# Fitting a minibinder to peptidyl-tRNA hydrolase

A lysine reaches out from a strand of peptidyl-tRNA hydrolase, beside a phenylalanine and a stretch of largely nonpolar helix. It offers a binder two kinds of chemistry: a positive charge at its tip and a hydrocarbon stem beneath. Our target is this enzyme, which frees tRNA from unfinished peptides.

Target sequence: MGVEHKQVIVLRKDLNMRKGKMVAQGAHASMRAILQLGHAAQGNFVIPLDTRIEPWLLGRFKKICVSVNSEAELLAVHDAARAAGLITALIQDAGLTEFGNVPTYTAVAVGPDREDRVDAITGGLPLL

The starting minibinder, 64 residues long: GFWFEITERTDTTITDTWYSDEGQSISFTFTPNGDGATITMTVTNPNDDFDDVVAFRYRRRRRR

Predicted complex (target, then binder):
Amino acid sequence: MGVEHKQVIVLRKDLNMRKGKMVAQGAHASMRAILQLGHAAQGNFVIPLDTRIEPWLLGRFKKICVSVNSEAELLAVHDAARAAGLITALIQDAGLTEFGNVPTYTAVAVGPDREDRVDAITGGLPLL
Amino acid sequence: GFWFEITERTDTTITDTWYSDEGQSISFTFTPNGDGATITMTVTNPNDDFDDVVAFRYRRRRRR
Repeated sequence: MGVEHKQVIVLRKDLNMRKGKMVAQGAHASMRAILQLGHAAQGNFVIPLDTRIEPWLLGRFKKICVSVNSEAELLAVHDAARAAGLITALIQDAGLTEFGNVPTYTAVAVGPDREDRVDAITGGLPLL
Repeated sequence: GFWFEITERTDTTITDTWYSDEGQSISFTFTPNGDGATITMTVTNPNDDFDDVVAFRYRRRRRR
């Protein structure tokens, strides 16, 4: 376990979201990625601490935000992460607070996992 | 912009907090216990922007 782990959050820069919305979408993606592996237990939510998550959570808990400029780019990142077998989550906002009630894909999380595995998917994307 | 940081790390918990420059924040506190961890969430100065995070239902309902 000497290799650093990270999670990368990919946000749609082209949507020009308000800062609160960007935070909400980023937090949603980050958390959905790990919560989907767990389950609710009376008053709590419980996630596993496996070899992908534990070194990240108990290590530096490193998160990086990067951007894309289209829905197609966002979906391509999600598809690539899935094809690579990485933890990933795709967020579709219902559009109720922005986007005119049109459901909108806003964010993708990739990881947590070893940095080199996450970089293979997201390493070419610009920092947000 | 926005940012996030570890705002608390104790013997028993780790808290990750996301901030907006509009005064909103959302915190997730992780409590490791054996081979799992429990998660507690707190939102400060919430507005409609945070509804999807709190609910989680859109992603869980539609995926796979």

The binder has four strands and a helix. Its second strand meets that lysine, Lys63, and the target's Phe61, while its fourth forms backbone hydrogen bonds with the target's Phe45 and Ile47. All structures and binding effects here are predicted by computation, and none is an experimental result. Each mutant is made from the best design so far and compared with it.

## The binder's helix and sheet

The first mutant changes binder arginine 59 to threonine. The arginine sits on the helix, close to the like charge of the target's Arg32. Predicted binding is about the same, and the starting design stays. Thr59 makes no lasting contact with the target, so any repulsion it relieves is probably minor.

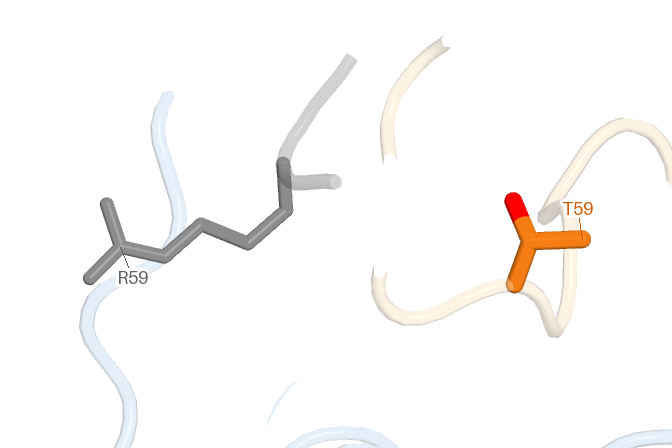
Arginine 59 to threonine, with the old side chain gray and the new one orange; target residues, blue in close-ups, are too distant to appear here. Here and below, any dashes link polar atoms that lie close in one sampled model; the description keeps to bonds found in a majority of the models.

On the second strand, binder Asp16 rests against the target's Phe61 and forms a salt bridge with its Lys63. Changing aspartate 16 to phenylalanine is computed to be unfavorable. The mutant has no reliably modelled placement on the target. It may be giving up a charge pair for a ring too bulky for the space.

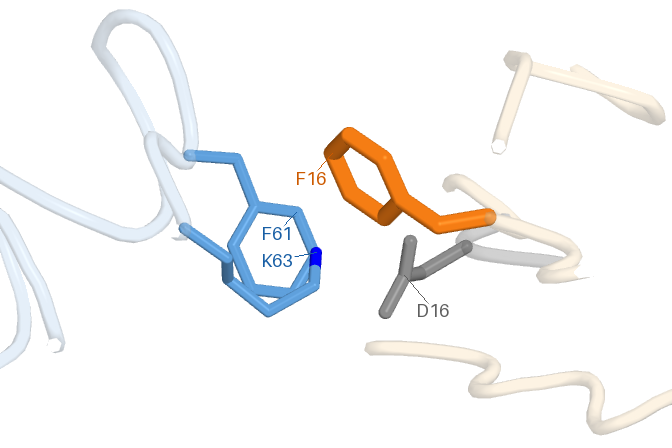
Aspartate 16 to phenylalanine, overlaid on the earlier pose beside target Phe61 and Lys63.

The next edit, alanine 37 to methionine, falls on the fourth strand, where the alanine touches target Leu49 and shares a backbone hydrogen bond with target Ile47. The result is a poorer predicted binder, with an uncertain bound structure. Paired strands must lie close together, and a long side chain could hold them apart.

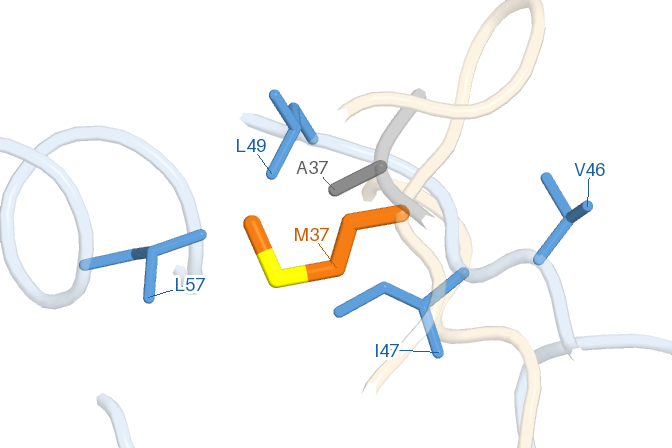
Alanine 37 to methionine, overlaid on the earlier pose with target Val46, Ile47, Leu49 and Leu57.

Near the end of the binder's helix, Arg62 has no persistent partner on the target. Swapping arginine 62 to lysine leaves predicted binding essentially unchanged, and the edit is not kept. The lysine finds no partner either, as seems reasonable for a swap that preserves charge away from the main interface.

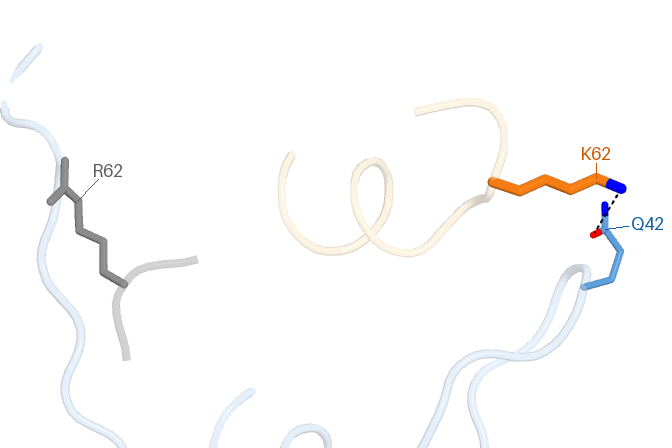
Arginine 62 to lysine, with target Gln42 nearby.

One mutant combines isoleucine 39 to leucine with phenylalanine 56 to glutamine. Binder Ile39 lies against the target's Met31 and Ile47 and bonds to its Phe45 backbone, while binder Phe56 leans on target His28. The pair is computed to be unfavorable, and no clear binding arrangement emerges. Altered branching, the lost ring or both could be responsible.

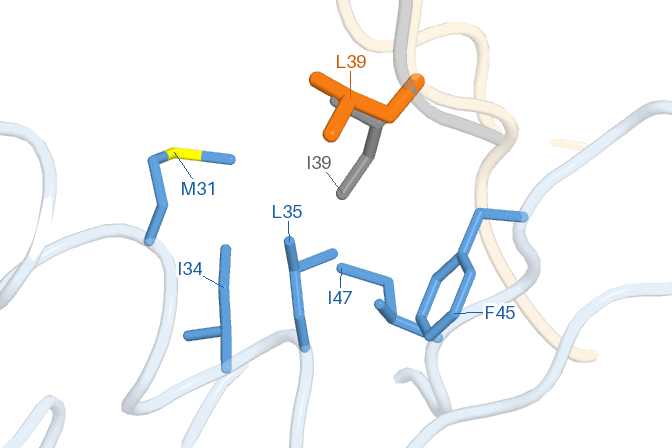
Isoleucine 39 to leucine, among target Met31, Ile34, Leu35, Phe45 and Ile47.

Changing alanine 37 to lysine puts a long, charged side chain where a methyl group meets target Leu49. This mutant is a poorer predicted binder and cannot be placed with confidence. Crowding is a likely cause, perhaps compounded by the cost of bringing a charge among nonpolar residues.

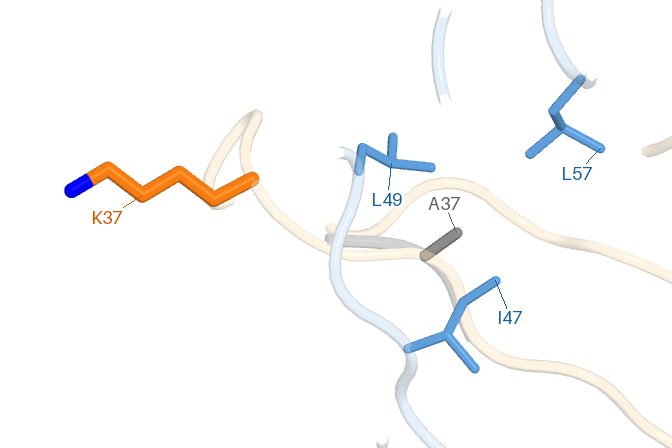
Alanine 37 to lysine, overlaid on the earlier pose near target Ile47, Leu49 and Leu57.

From the third strand, binder Phe28 covers Ala27 and Met31 on a target helix. The edit of phenylalanine 28 to leucine is computed to be unfavorable, leaving the bound geometry unresolved. Leucine is also hydrophobic, which suggests that the ring's reach or flat face matters here.

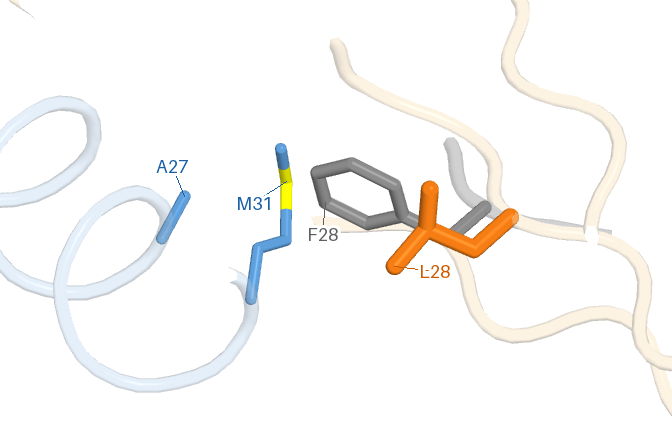
Phenylalanine 28 to leucine, facing target Ala27 and Met31.

Isoleucine 39 to phenylalanine enlarges the binder side chain that sits against target Met31 and Ile47. It gives a poorer predicted binder, with no dependable picture of the new contacts. A rigid ring may not fit while the backbone stays bonded to target Phe45.

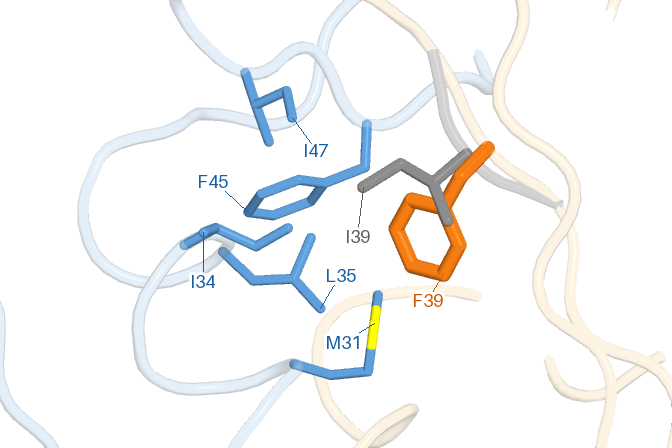
Isoleucine 39 to phenylalanine, with target Met31, Ile34, Leu35, Phe45 and Ile47.

Tyrosine 19 to isoleucine comes together with alanine 37 to leucine. The tyrosine only grazes target Val23, and the alanine sits in the strand pairing beside target Ile47 and Leu49. The combination is computed to be unfavorable and yields no convincing complex. Bulk at position 37 would fit the methionine and lysine results, although the tyrosine edit may contribute.

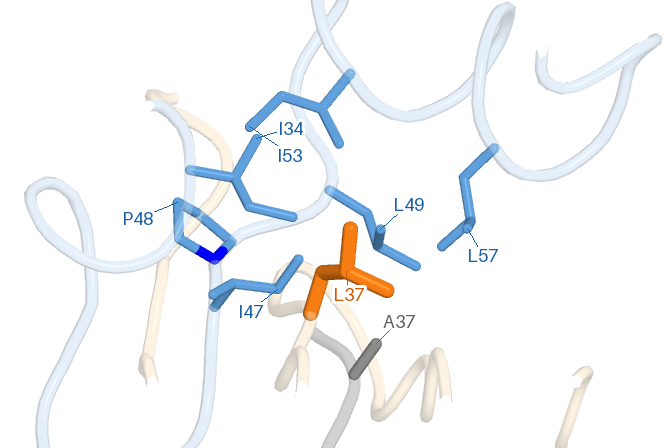
Alanine 37 to leucine, overlaid on the earlier pose among target residues including Ile34, Ile47, Leu49 and Leu57.

Aspartate 16 to leucine offers a nonpolar side chain to the aspartate's target partners, Phe61 and Lys63. The mutant is a poorer predicted binder, so the starting design remains the best so far. Its position on the target is uncertain, but leucine presumably fails to pack well enough to repay the lost salt bridge.

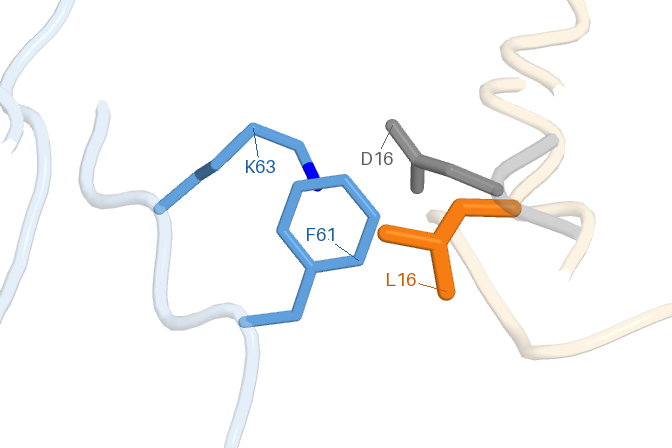
Aspartate 16 to leucine, overlaid on the earlier pose next to target Phe61 and Lys63.

## The edge and face of the sheet

Binder Gly36, at the start of the fourth strand, brushes the target's Ile47, Pro48 and Leu49. Changing glycine 36 to threonine is computed to be favorable, and the edit is carried forward. Thr36 rests on target Val46, and binder Thr40 gains a hydrogen bond to target Asn44. Besides adding contact, threonine may steady this edge, since side chains branched at the beta carbon suit strands much better than flexible glycine does.

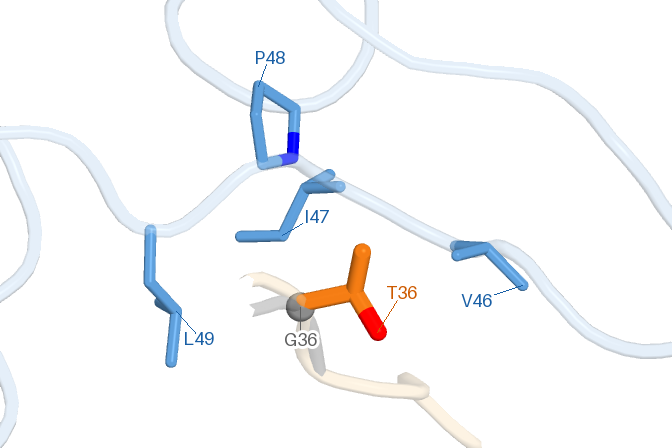
Glycine 36 to threonine, alongside target Val46, Ile47, Pro48 and Leu49.

In this new background, binder Asp21 has no consistent contact with the target. Lengthening aspartate 21 to glutamate is computed to be roughly neutral, so the aspartate stays. Glu21 does reach target Lys19, but contact between flexible, charged side chains may be worth little when water competes for both.

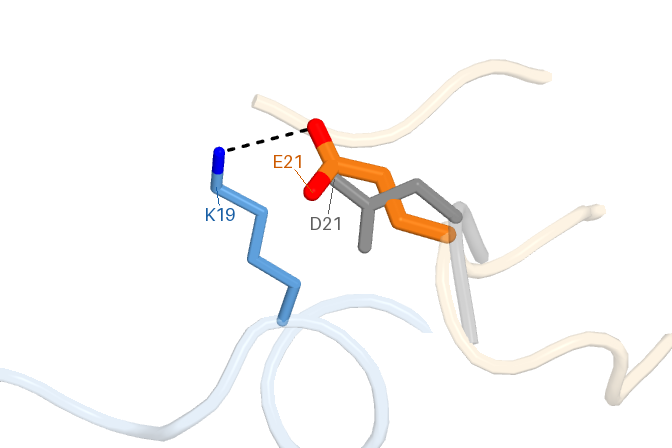
Aspartate 21 to glutamate, near target Lys19.

The next mutant pairs phenylalanine 28 to leucine with alanine 37 to leucine. The phenylalanine covers target Ala27 and Met31, and the alanine now nestles against target Ile47 and Leu49. This is a far poorer predicted binder, without a trustworthy bound structure. It plausibly loses packing in one place while crowding another, though the two effects cannot be separated.

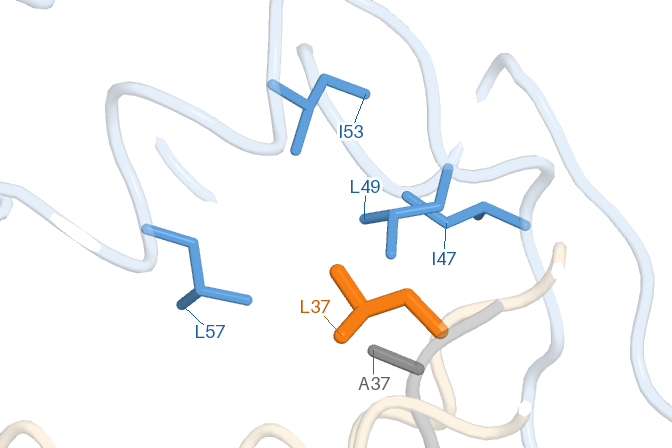
Alanine 37 to leucine, with target Ile47, Leu49, Ile53 and Leu57.

Another pairing is tryptophan 18 to asparagine and threonine 36 to tyrosine. Binder Trp18 spans the target's Ile9, Gly26, Ala27, Ser30 and Lys63, while the threonine touches target Val46. Together the edits are computed to be strongly unfavorable, and the mutant finds no well-defined placement. Small, polar asparagine is unlikely to replace so broad a ring, but losing the threonine could also hurt.

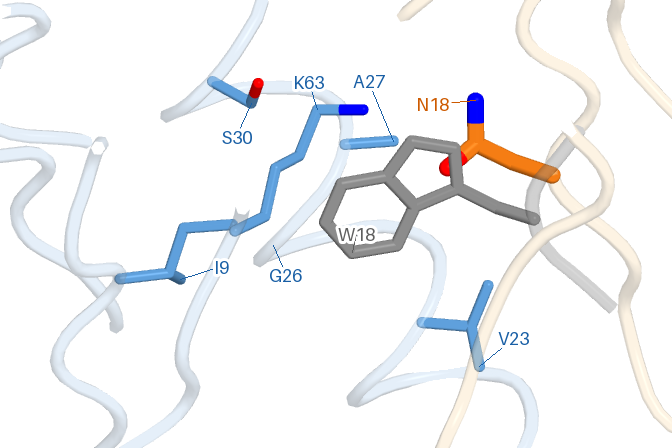
Tryptophan 18 to asparagine, surrounded by target Ile9, Val23, Gly26, Ala27, Ser30 and Lys63.

Isoleucine 39 to valine trims a carbon from the binder side chain touching target Met31 and Ile47. The mutant is a better predicted binder and becomes the best design so far. Val39 keeps the target's Ile47 and the backbone bond to its Phe45, and trades Met31 for Leu35. Elsewhere, binder Asp21 meets target Lys19, and binder Thr40 loses its bond to target Asn44. Valine retains the beta branching that leucine and phenylalanine lack, and its smaller size may let the strands settle together.

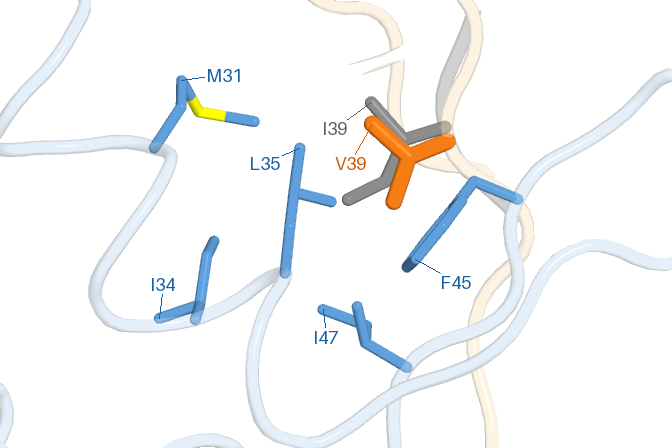
Isoleucine 39 to valine, among target Met31, Ile34, Leu35, Phe45 and Ile47.

Isoleucine 26 to phenylalanine and threonine 40 to asparagine alter binder residues that only skim target Ala27 and Asn44, respectively. The mutant is computed to be unfavorable and is set aside. Phe26 now presses on that alanine, while Asn40 stays marginal. Binder Ile14 gains contact with target Leu57, and binder Ala37 loses its packing against target Ile47. These mixed changes do not clearly explain the result.

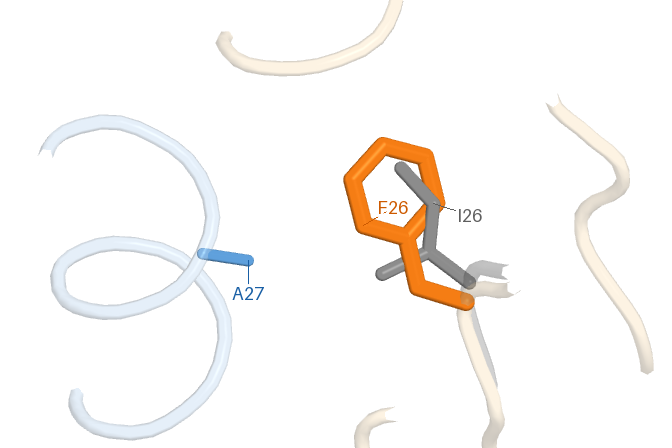
Isoleucine 26 to phenylalanine, opposite target Ala27.

## The lysine patch and the far end of the helix

Aspartate 16 to isoleucine arrives with arginine 57 to phenylalanine. The aspartate touches target Phe61 and pairs with target Lys63, whereas the arginine has no steady partner. This mutant is a better predicted binder, and both edits are kept.

Binder Ile16 lies against the target's Phe61 and Lys63, and binder Phe57 against its Leu35 and Phe45. Binder Arg60 also reaches that Phe45 and hydrogen bonds to the backbone of target Gln36, while binder Phe4 and Phe30 lose contact with target Cys65 and Met31, respectively. Isoleucine may suit the strand better than leucine or phenylalanine, or the new ring on the helix may outweigh a cost at position 16. Neither edit is tested alone.

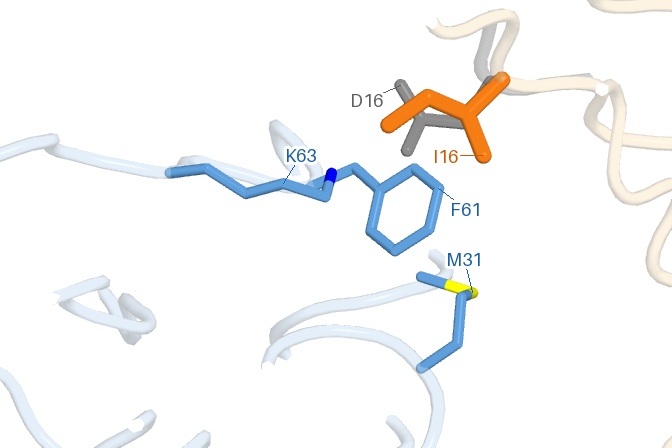
Aspartate 16 to isoleucine, with target Met31, Phe61 and Lys63.

Phenylalanine 56 to alanine and phenylalanine 57 to arginine replace neighboring rings on the binder's helix. The first now touches target Arg32 and Leu35, and the second target Leu35 and Phe45. The change is computed to be unfavorable, so both rings stay.

Ala56 holds no steady contact, and Arg57 lies against the like-charged target Arg32. Binder Arg60 loses its bond to target Gln36, although binder Glu22 gains a salt bridge with target Arg18 and binder Phe50 meets target Val23. Lost nonpolar packing and added repulsion probably outweigh those gains.

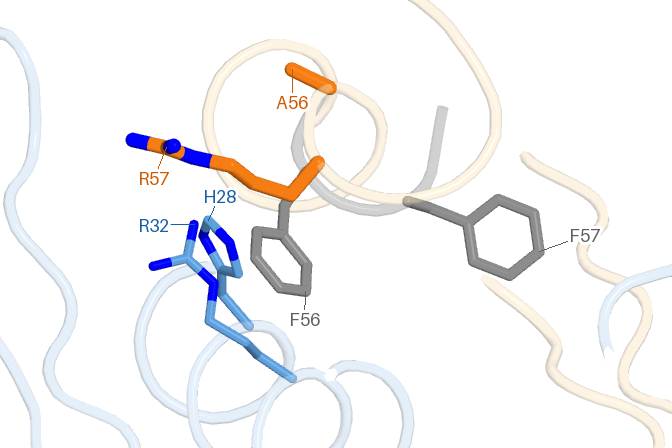
Phenylalanine 56 to alanine and phenylalanine 57 to arginine, near target His28 and Arg32.

Farther along the binder, arginine 60 to leucine is combined with arginine 64 to histidine. Arg60 touches the target's Gln36 and Phe45 and bonds to the glutamine's backbone, while Arg64 has no regular contact. The pair is computed to be favorable and is retained.

Leu60 settles against target Leu35 and Phe45, and His64 against target Ala40. Binder Ile16 and Trp18 pick up target Met31, and binder Asp21 bonds to the backbone of target Gly20. In exchange, binder Trp3 leaves target Met22 and Leu128, and binder Thr36 leaves target Val46. Fuller coverage of the nonpolar patch is a plausible explanation, as is less positive charge on the binder, but the credit cannot be divided between the edits.

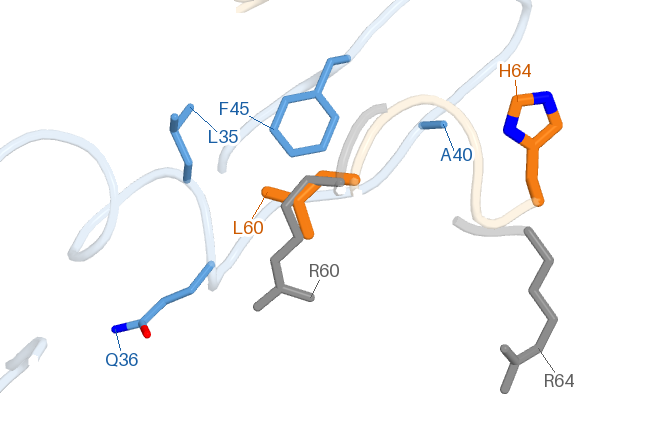
Arginine 60 to leucine and arginine 64 to histidine, with target Leu35, Gln36, Ala40 and Phe45.

## The whole interface

That mutant is the best design overall, a far better predicted binder than the start, with a confidently modelled interface. It carries Ile16, Thr36, Val39, Phe57, Leu60 and His64.

Final sequence: GFWFEITERTDTTITITWYSDEGQSISFTFTPNGDTATVTMTVTNPNDDFDDVVAFFYRLRRRH

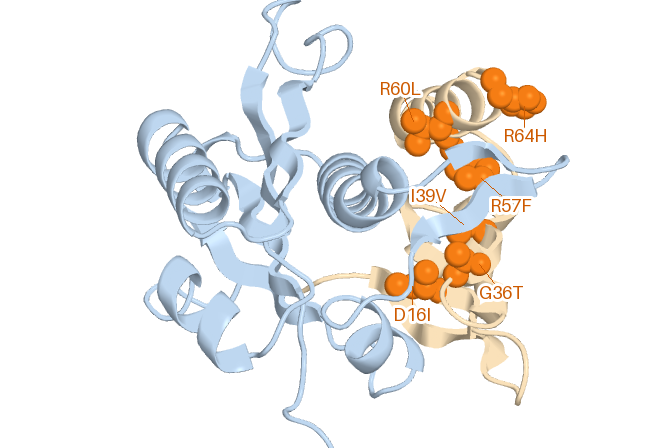
The final complex, with the target pale blue, the binder pale orange and side chains that differ from the start as orange spheres.

The predictions favor a binder that lays a broad, nonpolar sheet across the target's Ala27, Met31, Phe61 and Lys63. Binder Trp18 and Phe28 supply large rings, and mutants that shrink them fare worse, although only the Phe28 edit is tested alone. At binder position 16, aspartate is preferred to leucine or phenylalanine, yet the salt bridge is dispensable when isoleucine comes together with Phe57.

Along the target strand containing Phe45 and Ile47, the predictions favor backbone pairing with compact binder side chains: threonine at 36, alanine at 37 and valine at 39. Longer residues at 37 and a ring at 39 are best avoided.

On the binder's helix, they favor hydrophobic side chains at 57 and 60 that cover target Leu35 and Phe45, with Phe56 alongside and without an arginine pressed against target Arg32. Conservative swaps at binder positions 21 and 62 do little. Above all, the modelled site favors nonpolar side chains sized to their place: broad on the sheet's face and compact where the strands meet.